User: The target is methylated-DNA--[protein]-cysteine S-methyltransferase from Rhodospirillales.

Target sequence: MFEFMFQAKPDTFDVVDSPLGRLLVAATAKGLCFLSLGNDDEALVEELRREFPQAESITRDRHSIAQSVAVVIDYLEGKTPHAELPLDVQATAFQRRVWQELIAIPCGETRTYSEIAESLGVPRGQRAVGRACATNPVSLVIPCHRALREDGGLGGYRWGMERKAALLESEADRPE

Starting minibinder: MSREYRRPRSEEEFERADREHEEEDAELREKDPELYLRLLRAFFRAAVRSGRAERADRLLRRAEDVVRARR

Backbone model:
């Protein structure tokens, strides 16, 4: 369930090691609002500040965000099929519908952008679906890596095709 | 990794991101075709398990294209 009626101002974040590199997790009092992957902590923090320029104070606070981090790490390590967390993200009505469809894709499965568009009753909306995937602020929790192009190509991924490929390969090997 | 990700905010930025992602997909295919083929096989198995025959067929054709291109 998404909260899109309020402008998110993250309170806290942490940066930790993950199987895909350094992971930044940020949250408000209501839930997770931002995830990013990279190799440079300063770049990750700069991205967070760029995405939320109105946030007056954002504190790195391992203890307050530890539970959310643990859920994402367990998922990345293959211990769970999904990273299920309360979300506090700003979304259009269309983004919300696309992201709900993404969350519904089982681990180890994929859908094409066209299949998602058809499921939403917008049969020629595959380009708009791809754009909604590209604007996802909490990748991994909203699993946009599970959406692919109709021709079998992997499509785009915010943090690069190598990370998308690694996620998909990992998910294909998981016990149900 | 030297490229900085920025979320697209305009039509032009979305189009540039699409081109860059298509280039990355092709680059992965050329650079590591074995990984690319492993992914296609996994997707094929998942499509068969879920009864998605048309998707399974498209994935098989794509895998054949990748094999042919490797020579």
């Amino acid at each position: 369930m998404f909260e899109f009626m309020f402008q998110a101002k993250p309170d806290t974040f942490d940066v930790v090691d993950s199987p895909l590199g350094r992971l930044l997790v940020a949250a408000t009092a209501k839930g997770l609002c931002f995830l990013s992957l990279g190799n440079d902590d300063e770049a990750l923090v700069e991205e967070l500040r760029r995405e939320f320029p109105q946030a007056e104070s954002i504190t790195r606070d391992r203890h307050s965000i530890a539970q959310s981090v643990a859920v994402v790490i367990d998922y990345l390590e293959g211990k769970t099929p999904h990273a299920e967390l309360p979300l506090d993200v700003q979304a259009t009505a269309f983004q919300r519908r696309v992201w709900q469809e993404l969350i519904a894709i089982p681990c180890g499965e994929t859908r094409t952008y066209s299949e998602i568009a058809e499921s939403l009753g917008v049969p020629r909306g595959q380009r708009a679906v791809g754009r909604a995937c590209a604007t996802n602020p909490v990748s991994l929790v909203i699993p946009c890596h599970r959406a692919l192009r109709e021709d079998g190509g992997l499509g785009g991924y915010r943090w690069g095709m190598e990370r998308k490929a690694a996620l998909l390969e990992s998910e294909a090997d998981r016990p149900e | 990794m030297s490229r900085e990700y920025r979320r697209p905010r305009s039509e032009e930025e979305f189009e540039r991101a699409d081109r860059e992602h298509e280039e990355e997909d092709a680059e992965l295919r050329e650079k590591d075709p074995e990984l690319y083929l492993r992914l296609l096989r996994a997707f094929f198995r998942a499509a068969v398990r879920s009864g998605r025959a048309e998707r399974a067929d498209r994935l098989l054709r794509r895998a054949e294209d990748v094999v042919r291109a490797r020579r």

Advisor: All structures and binding changes here are a computational model's predictions, not observations.

User: In the binder's second helix, Tyr36 rests on target Leu154, and Leu39 on target Leu154, Ala165, Leu168 and Glu169. What about tyrosine 36 to glutamine with leucine 39 to isoleucine?

Advisor: The design comes out far behind in the prediction, with no reliable docking arrangement. Losing an aromatic ring beside a hydrophobic residue may be costly, though either substitution could be responsible.

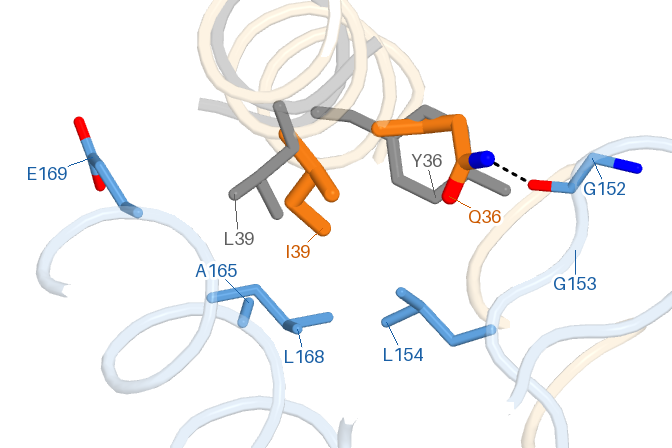
Tyrosine 36 to glutamine and leucine 39 to isoleucine near target Leu154 and Leu168, with old side chains gray, new ones orange and target residues blue. Here and below, any dashes link polar atoms that lie close in one sampled model; only those that persist from model to model count as bonds in the text.

User: And leucine 39 to isoleucine with leucine 28 to isoleucine? Leu28, in the first helix, grazes target Leu154, Met161 and Ala165.

Advisor: The pair is predicted to be tolerated without gain, so the starting sequence remains the working design. Both isoleucines contact target Met161, and Ile39 keeps Leu154 and Ala165. This suggests Gln36 was the earlier problem.

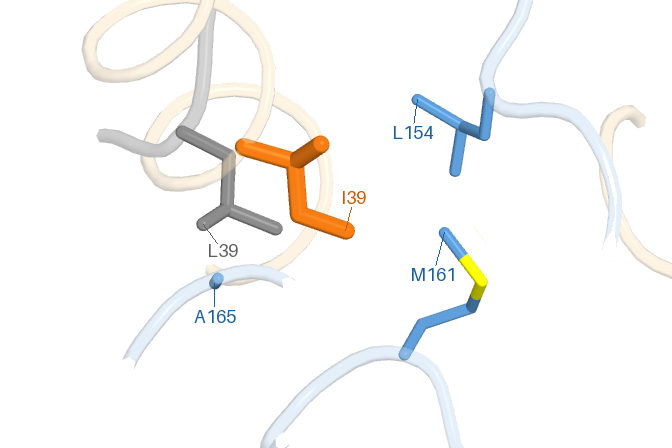
Leucine 39 to isoleucine beside target Leu154, Met161 and Ala165, with the old binder overlaid.

User: What about arginine 7 to glutamine with arginine 38 to glutamate? Loop residue Arg7 pairs with target Glu51 and hydrogen-bonds to Thr135's backbone; Arg38 pairs with target Glu169.

Advisor: They are predicted to weaken binding greatly, and no dependable pose emerges. Both salt bridges become impossible, and Glu38 would probably repel target Glu169.

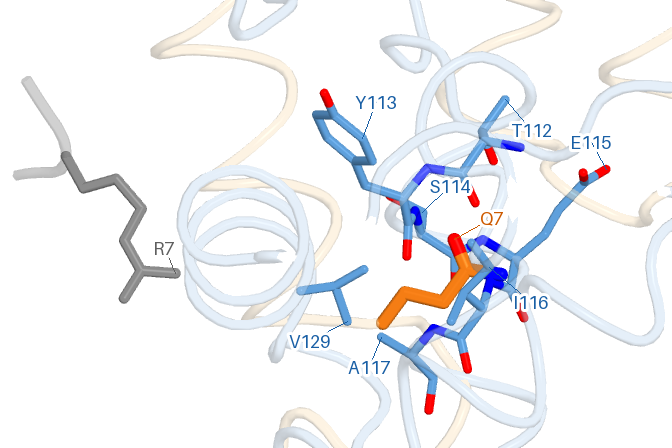
Arginine 7 to glutamine, overlaid on the earlier pose, with target Tyr113, Glu115 and Val129.

User: Serine 2 to arginine with leucine 59 to tyrosine? Ser2 has no lasting contact, and Leu59, in the third helix, brushes target Gly152.

Advisor: This comes out ahead in the prediction and becomes the working design. Arg2 remains free, while Tyr59 settles against target Gly152, and binder Glu11 gains a salt bridge to target Arg127. A flat ring plausibly suits glycine's exposed backbone, though neither substitution appears alone.

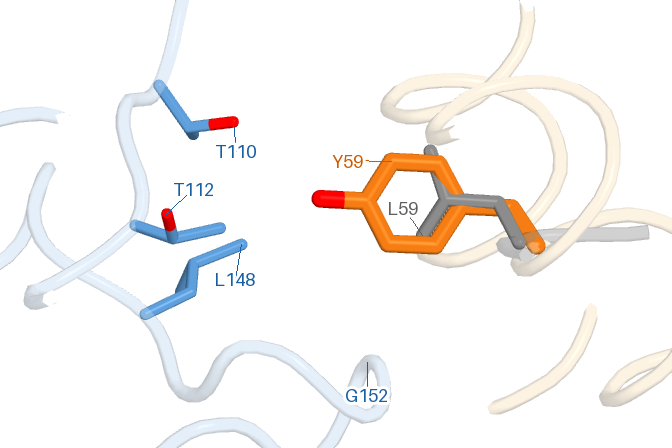
Leucine 59 to tyrosine near target Leu148 and Gly152.

User: What of tyrosine 59 to glutamine, replacing that ring on Gly152, with phenylalanine 43 to tyrosine? Phe43 sits against target Thr110, Leu148, Leu154 and Leu168.

Advisor: The pair is expected to hurt badly, leaving the placement uncertain. A hydroxyl may fit poorly among those leucines, and glutamine lacks the ring's broad face.

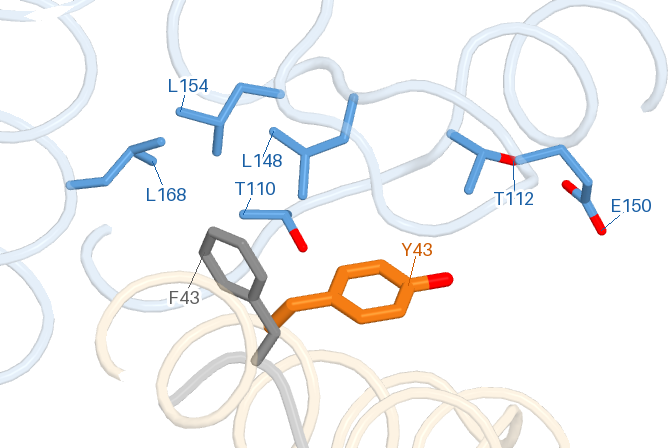
Phenylalanine 43 to tyrosine, overlaid on the earlier pose, among target Leu148, Leu154 and Leu168.

User: Tyrosine 5 to phenylalanine with arginine 55 to glutamate? Tyr5 touches target Arg158 and hydrogen-bonds to Ala134's backbone. Arg55 hydrogen-bonds to target Thr110 and pairs with Glu115.

Advisor: The prediction puts this behind the working design. Phe5 holds no steady contact, Glu55 only skims Thr110, and binder Arg52 also loses its bridge to target Glu115. Placing an acid near that glutamate is one likely cost.

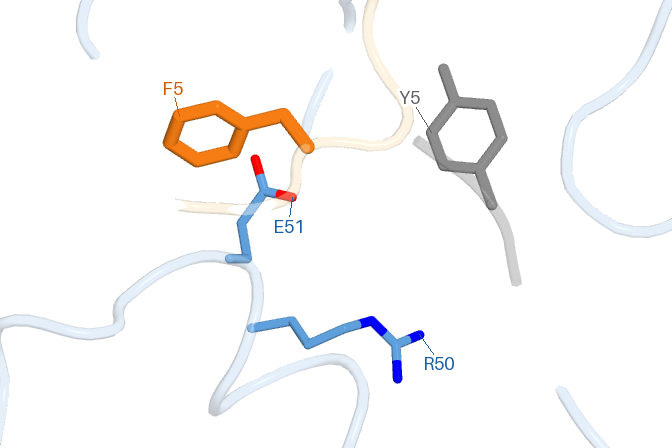
Tyrosine 5 to phenylalanine with target Arg50 and Glu51, the old binder overlaid.

User: How about glutamate 4 to arginine with arginine 38 to glutamate? They form salt bridges with target Arg50 and Glu169, respectively.

Advisor: These are predicted to be severely damaging, with no trustworthy complex. Each reversal could turn attraction into repulsion. Both designs containing Glu38 fare poorly, which implicates it without isolating it.

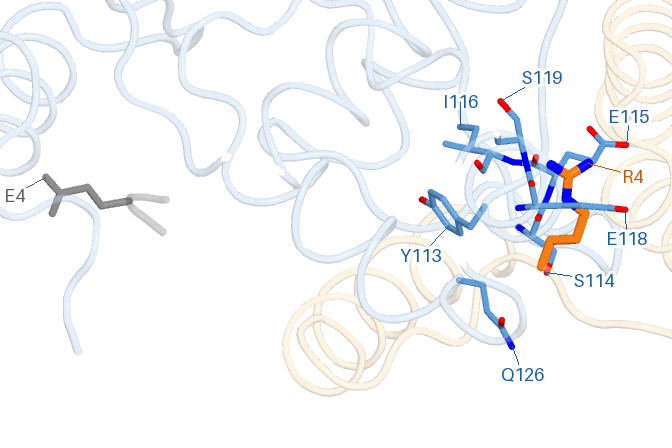
Glutamate 4 to arginine, overlaid on the earlier pose, with target Tyr113, Glu115 and Glu118.

User: Glutamate 24 to tyrosine with alanine 42 to methionine? Glu24 leans on target Met161, and Ala42 just reaches target Ala172.

Advisor: In the prediction this falls far behind and finds no convincing pose. Both side chains grow, so crowding is a possible cause.

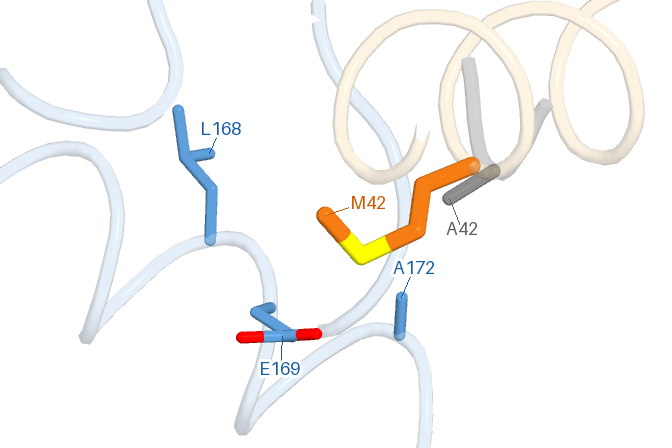
Alanine 42 to methionine, overlaid on the earlier pose, near target Leu168, Glu169 and Ala172.

User: Phenylalanine 14 to glutamate with tyrosine 59 to serine? Those rings lie on target Arg131 and Gly152, respectively.

Advisor: Binding is predicted to weaken sharply, and the docking is unresolved. Glutamate could complement Arg131's charge, but the loss of aromatic surface at both sites probably matters more.

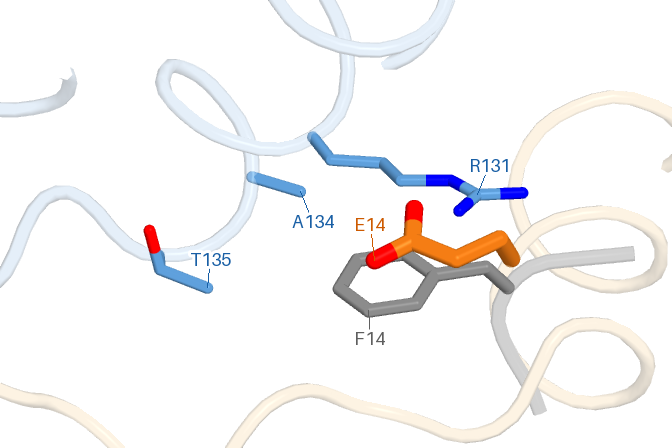
Phenylalanine 14 to glutamate, overlaid on the earlier pose, beside target Arg131, Ala134 and Thr135.

User: Aspartate 18 to methionine with arginine 71 to glutamine? Asp18 pairs with target Arg127, while terminal Arg71 makes no stable contact.

Advisor: The pair is predicted to be advantageous and joins the working design. Met18 only grazes Arg127, and Gln71 stays free. Binder Pro8 and Phe14 now meet target Phe2, while binder Leu39 and Phe43 leave target Leu154. The new packing may outweigh the losses, but the substituted residues' own contacts don't explain the gain.

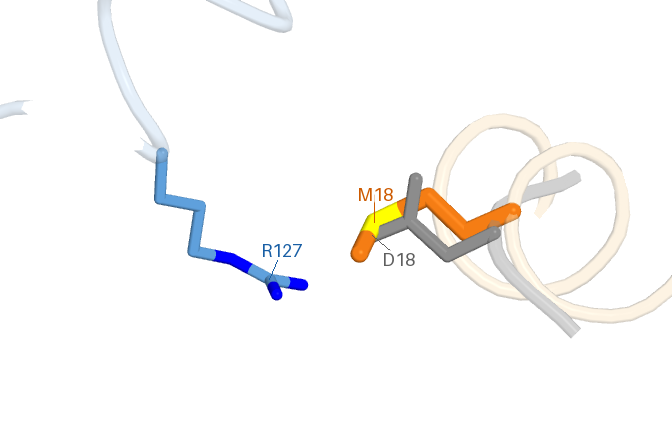
Aspartate 18 to methionine beside target Arg127.

User: Glutamate 15 to alanine with glutamate 24 to proline? Glu15 pairs with target Arg127; Glu24 contacts target Gly160 and hydrogen-bonds to Met161's backbone.

Advisor: This is expected to hurt. Neither replacement keeps a steady contact, the binder shifts, and its packing on target Phe2 is lost. Besides removing polar anchors, the pair puts proline inside a helix, which may distort it.

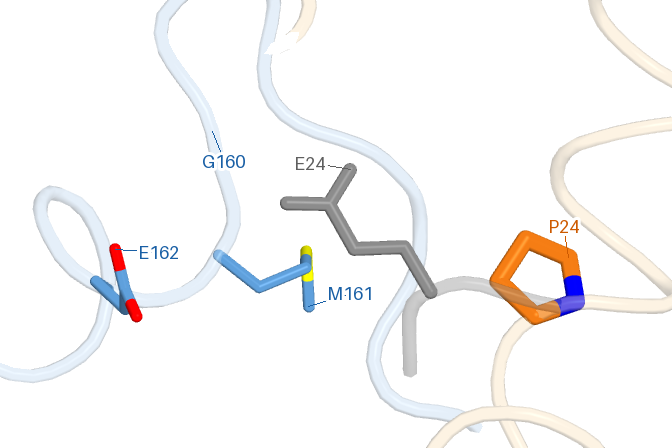
Glutamate 24 to proline near target Gly160, Met161 and Glu162.

User: Tyrosine 5 to glutamate with aspartate 25 to valine? Tyr5 lies on target Arg158, their backbones hydrogen-bonded. Asp25 touches target Gly153 and hydrogen-bonds to Leu154's backbone.

Advisor: The design comes out far behind in the prediction. The binder moves, Glu5 disengages, and Val25 contacts target Leu154 and Met161. Valine's side chain cannot hydrogen-bond, and its packing apparently fails to offset the losses at both positions.

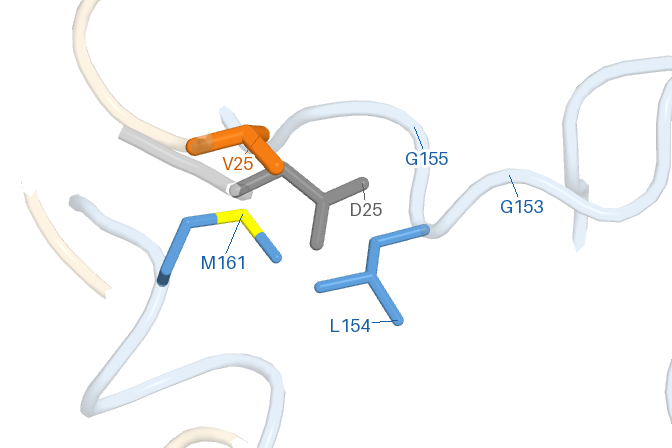
Aspartate 25 to valine near target Gly153, Leu154 and Met161.

User: Arginine 9 to asparagine with serine 10 to valine? In the opening loop, Arg9 pairs with target Glu51 and Ser10 brushes target Phe2.

Advisor: A large weakening of binding is predicted. Asn9 loses contact, Val10 meets target Thr135, and the pose shifts, taking binder Tyr5 and Pro8 off their packing partners. The salt bridge may help hold this loop in place.

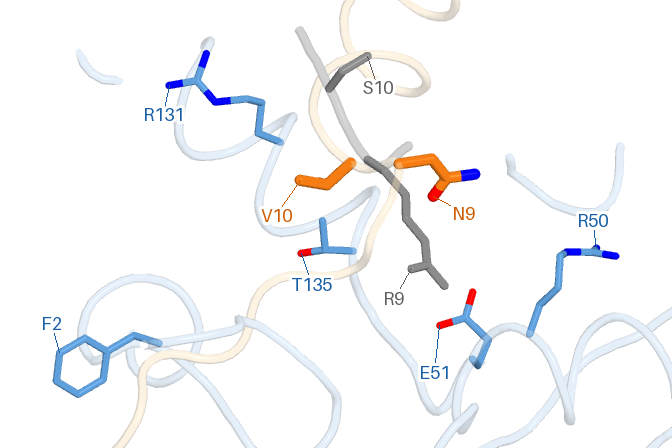
Arginine 9 to asparagine and serine 10 to valine near target Phe2, Glu51 and Thr135.

User: Lysine 31 to leucine with leucine 39 to arginine? Lys31 pairs with target Glu162; Leu39 nestles against target Ala165, Leu168 and Glu169.

Advisor: The combination is predicted to be highly damaging, with no settled binding mode. It removes a charge pair and puts a charge into a largely hydrophobic contact, and either could account for that.

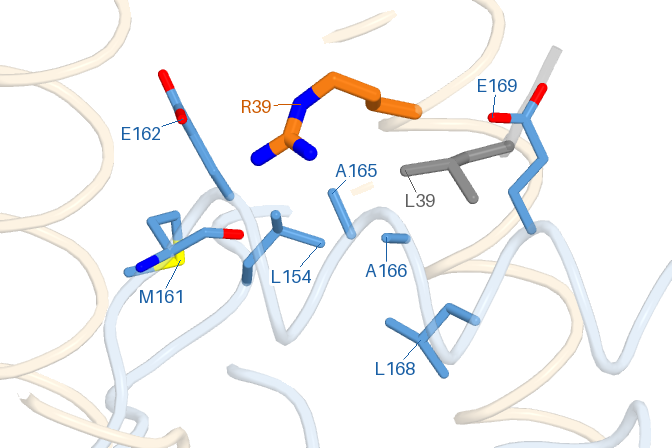
Leucine 39 to arginine, overlaid on the earlier pose, near target Ala165, Leu168 and Glu169.

User: Arginine 58 to aspartate with arginine 62 to serine? Arg58 pairs with target Glu150. Arg62 lies against target Asp151 and Gly152 and hydrogen-bonds to the backbone of Glu150 and Asp151.

Advisor: This is predicted to strengthen binding greatly and becomes the working design. Asp58 scarcely reaches the target, Ser62 keeps the Asp151 backbone bond, and binder Arg55 gains a hydrogen bond to target Glu150's backbone. Charge alone would suggest the opposite outcome; perhaps shorter neighbours give Arg55 room to engage this acidic loop.

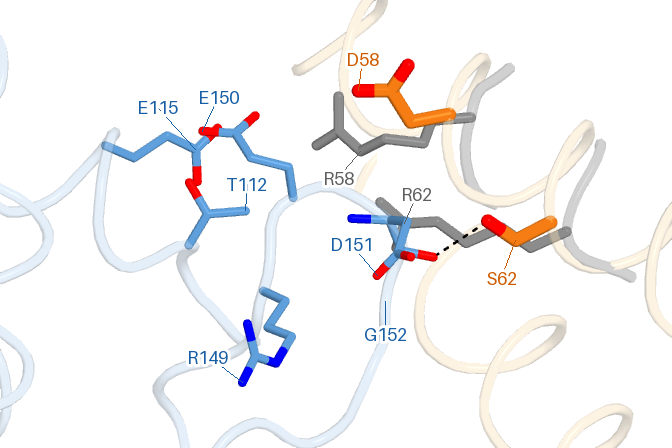
Arginine 58 to aspartate and arginine 62 to serine near target Glu150, Asp151 and Gly152.

User: Which design is best overall?

Advisor: That one, which carries Arg2, Met18, Asp58, Tyr59, Ser62 and Gln71. It comes out far ahead of the start in the prediction, with a confidently modelled interface.

Final sequence: MRREYRRPRSEEEFERAMREHEEEDAELREKDPELYLRLLRAFFRAAVRSGRAERADDYLRSAEDVVRARQ

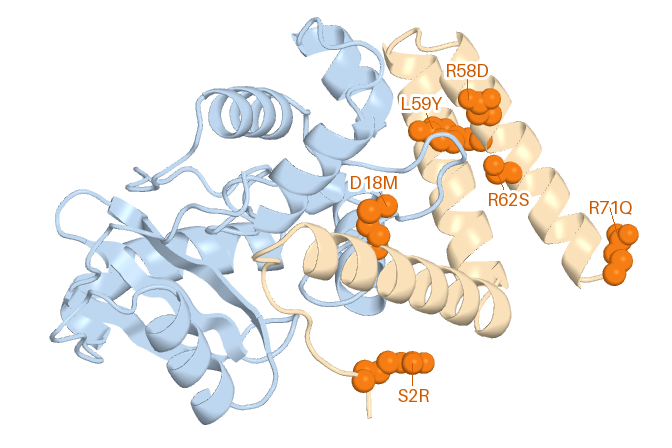
The final complex, with the target pale blue, the binder pale orange and side chains that differ from the start as orange spheres.

User: What does this target want from a binder?

Advisor: Substitutions came in pairs, so single-position preferences are inferences. The predictions favor hydrophobic side chains at binder positions 39 and 43, against the target patch around Leu148, Ala165 and Leu168, with leucine or isoleucine at 39. They also favor aromatic rings at 14, 36 and 59, on target Arg131, Leu154 and Gly152, and tyrosine at 5, on Arg158.

Around these, they favor binder Arg7 and Arg9 facing target Glu51, Lys31 facing Glu162, Arg38 facing Glu169, and Arg55 reaching Glu115 and Glu150. Binder acids suit position 15, by target Arg127, and positions 24 and 25, where they bond to the target backbone. Short polar residues at 58 and 62 are favored together over arginines, so some salt bridges appear dispensable.

The predictions argue against reversing charge at 38 or 55, adding polarity at 39 or 43, trading the rings for polar side chains, adding bulk at 24 and 42 together, and placing proline within the first helix.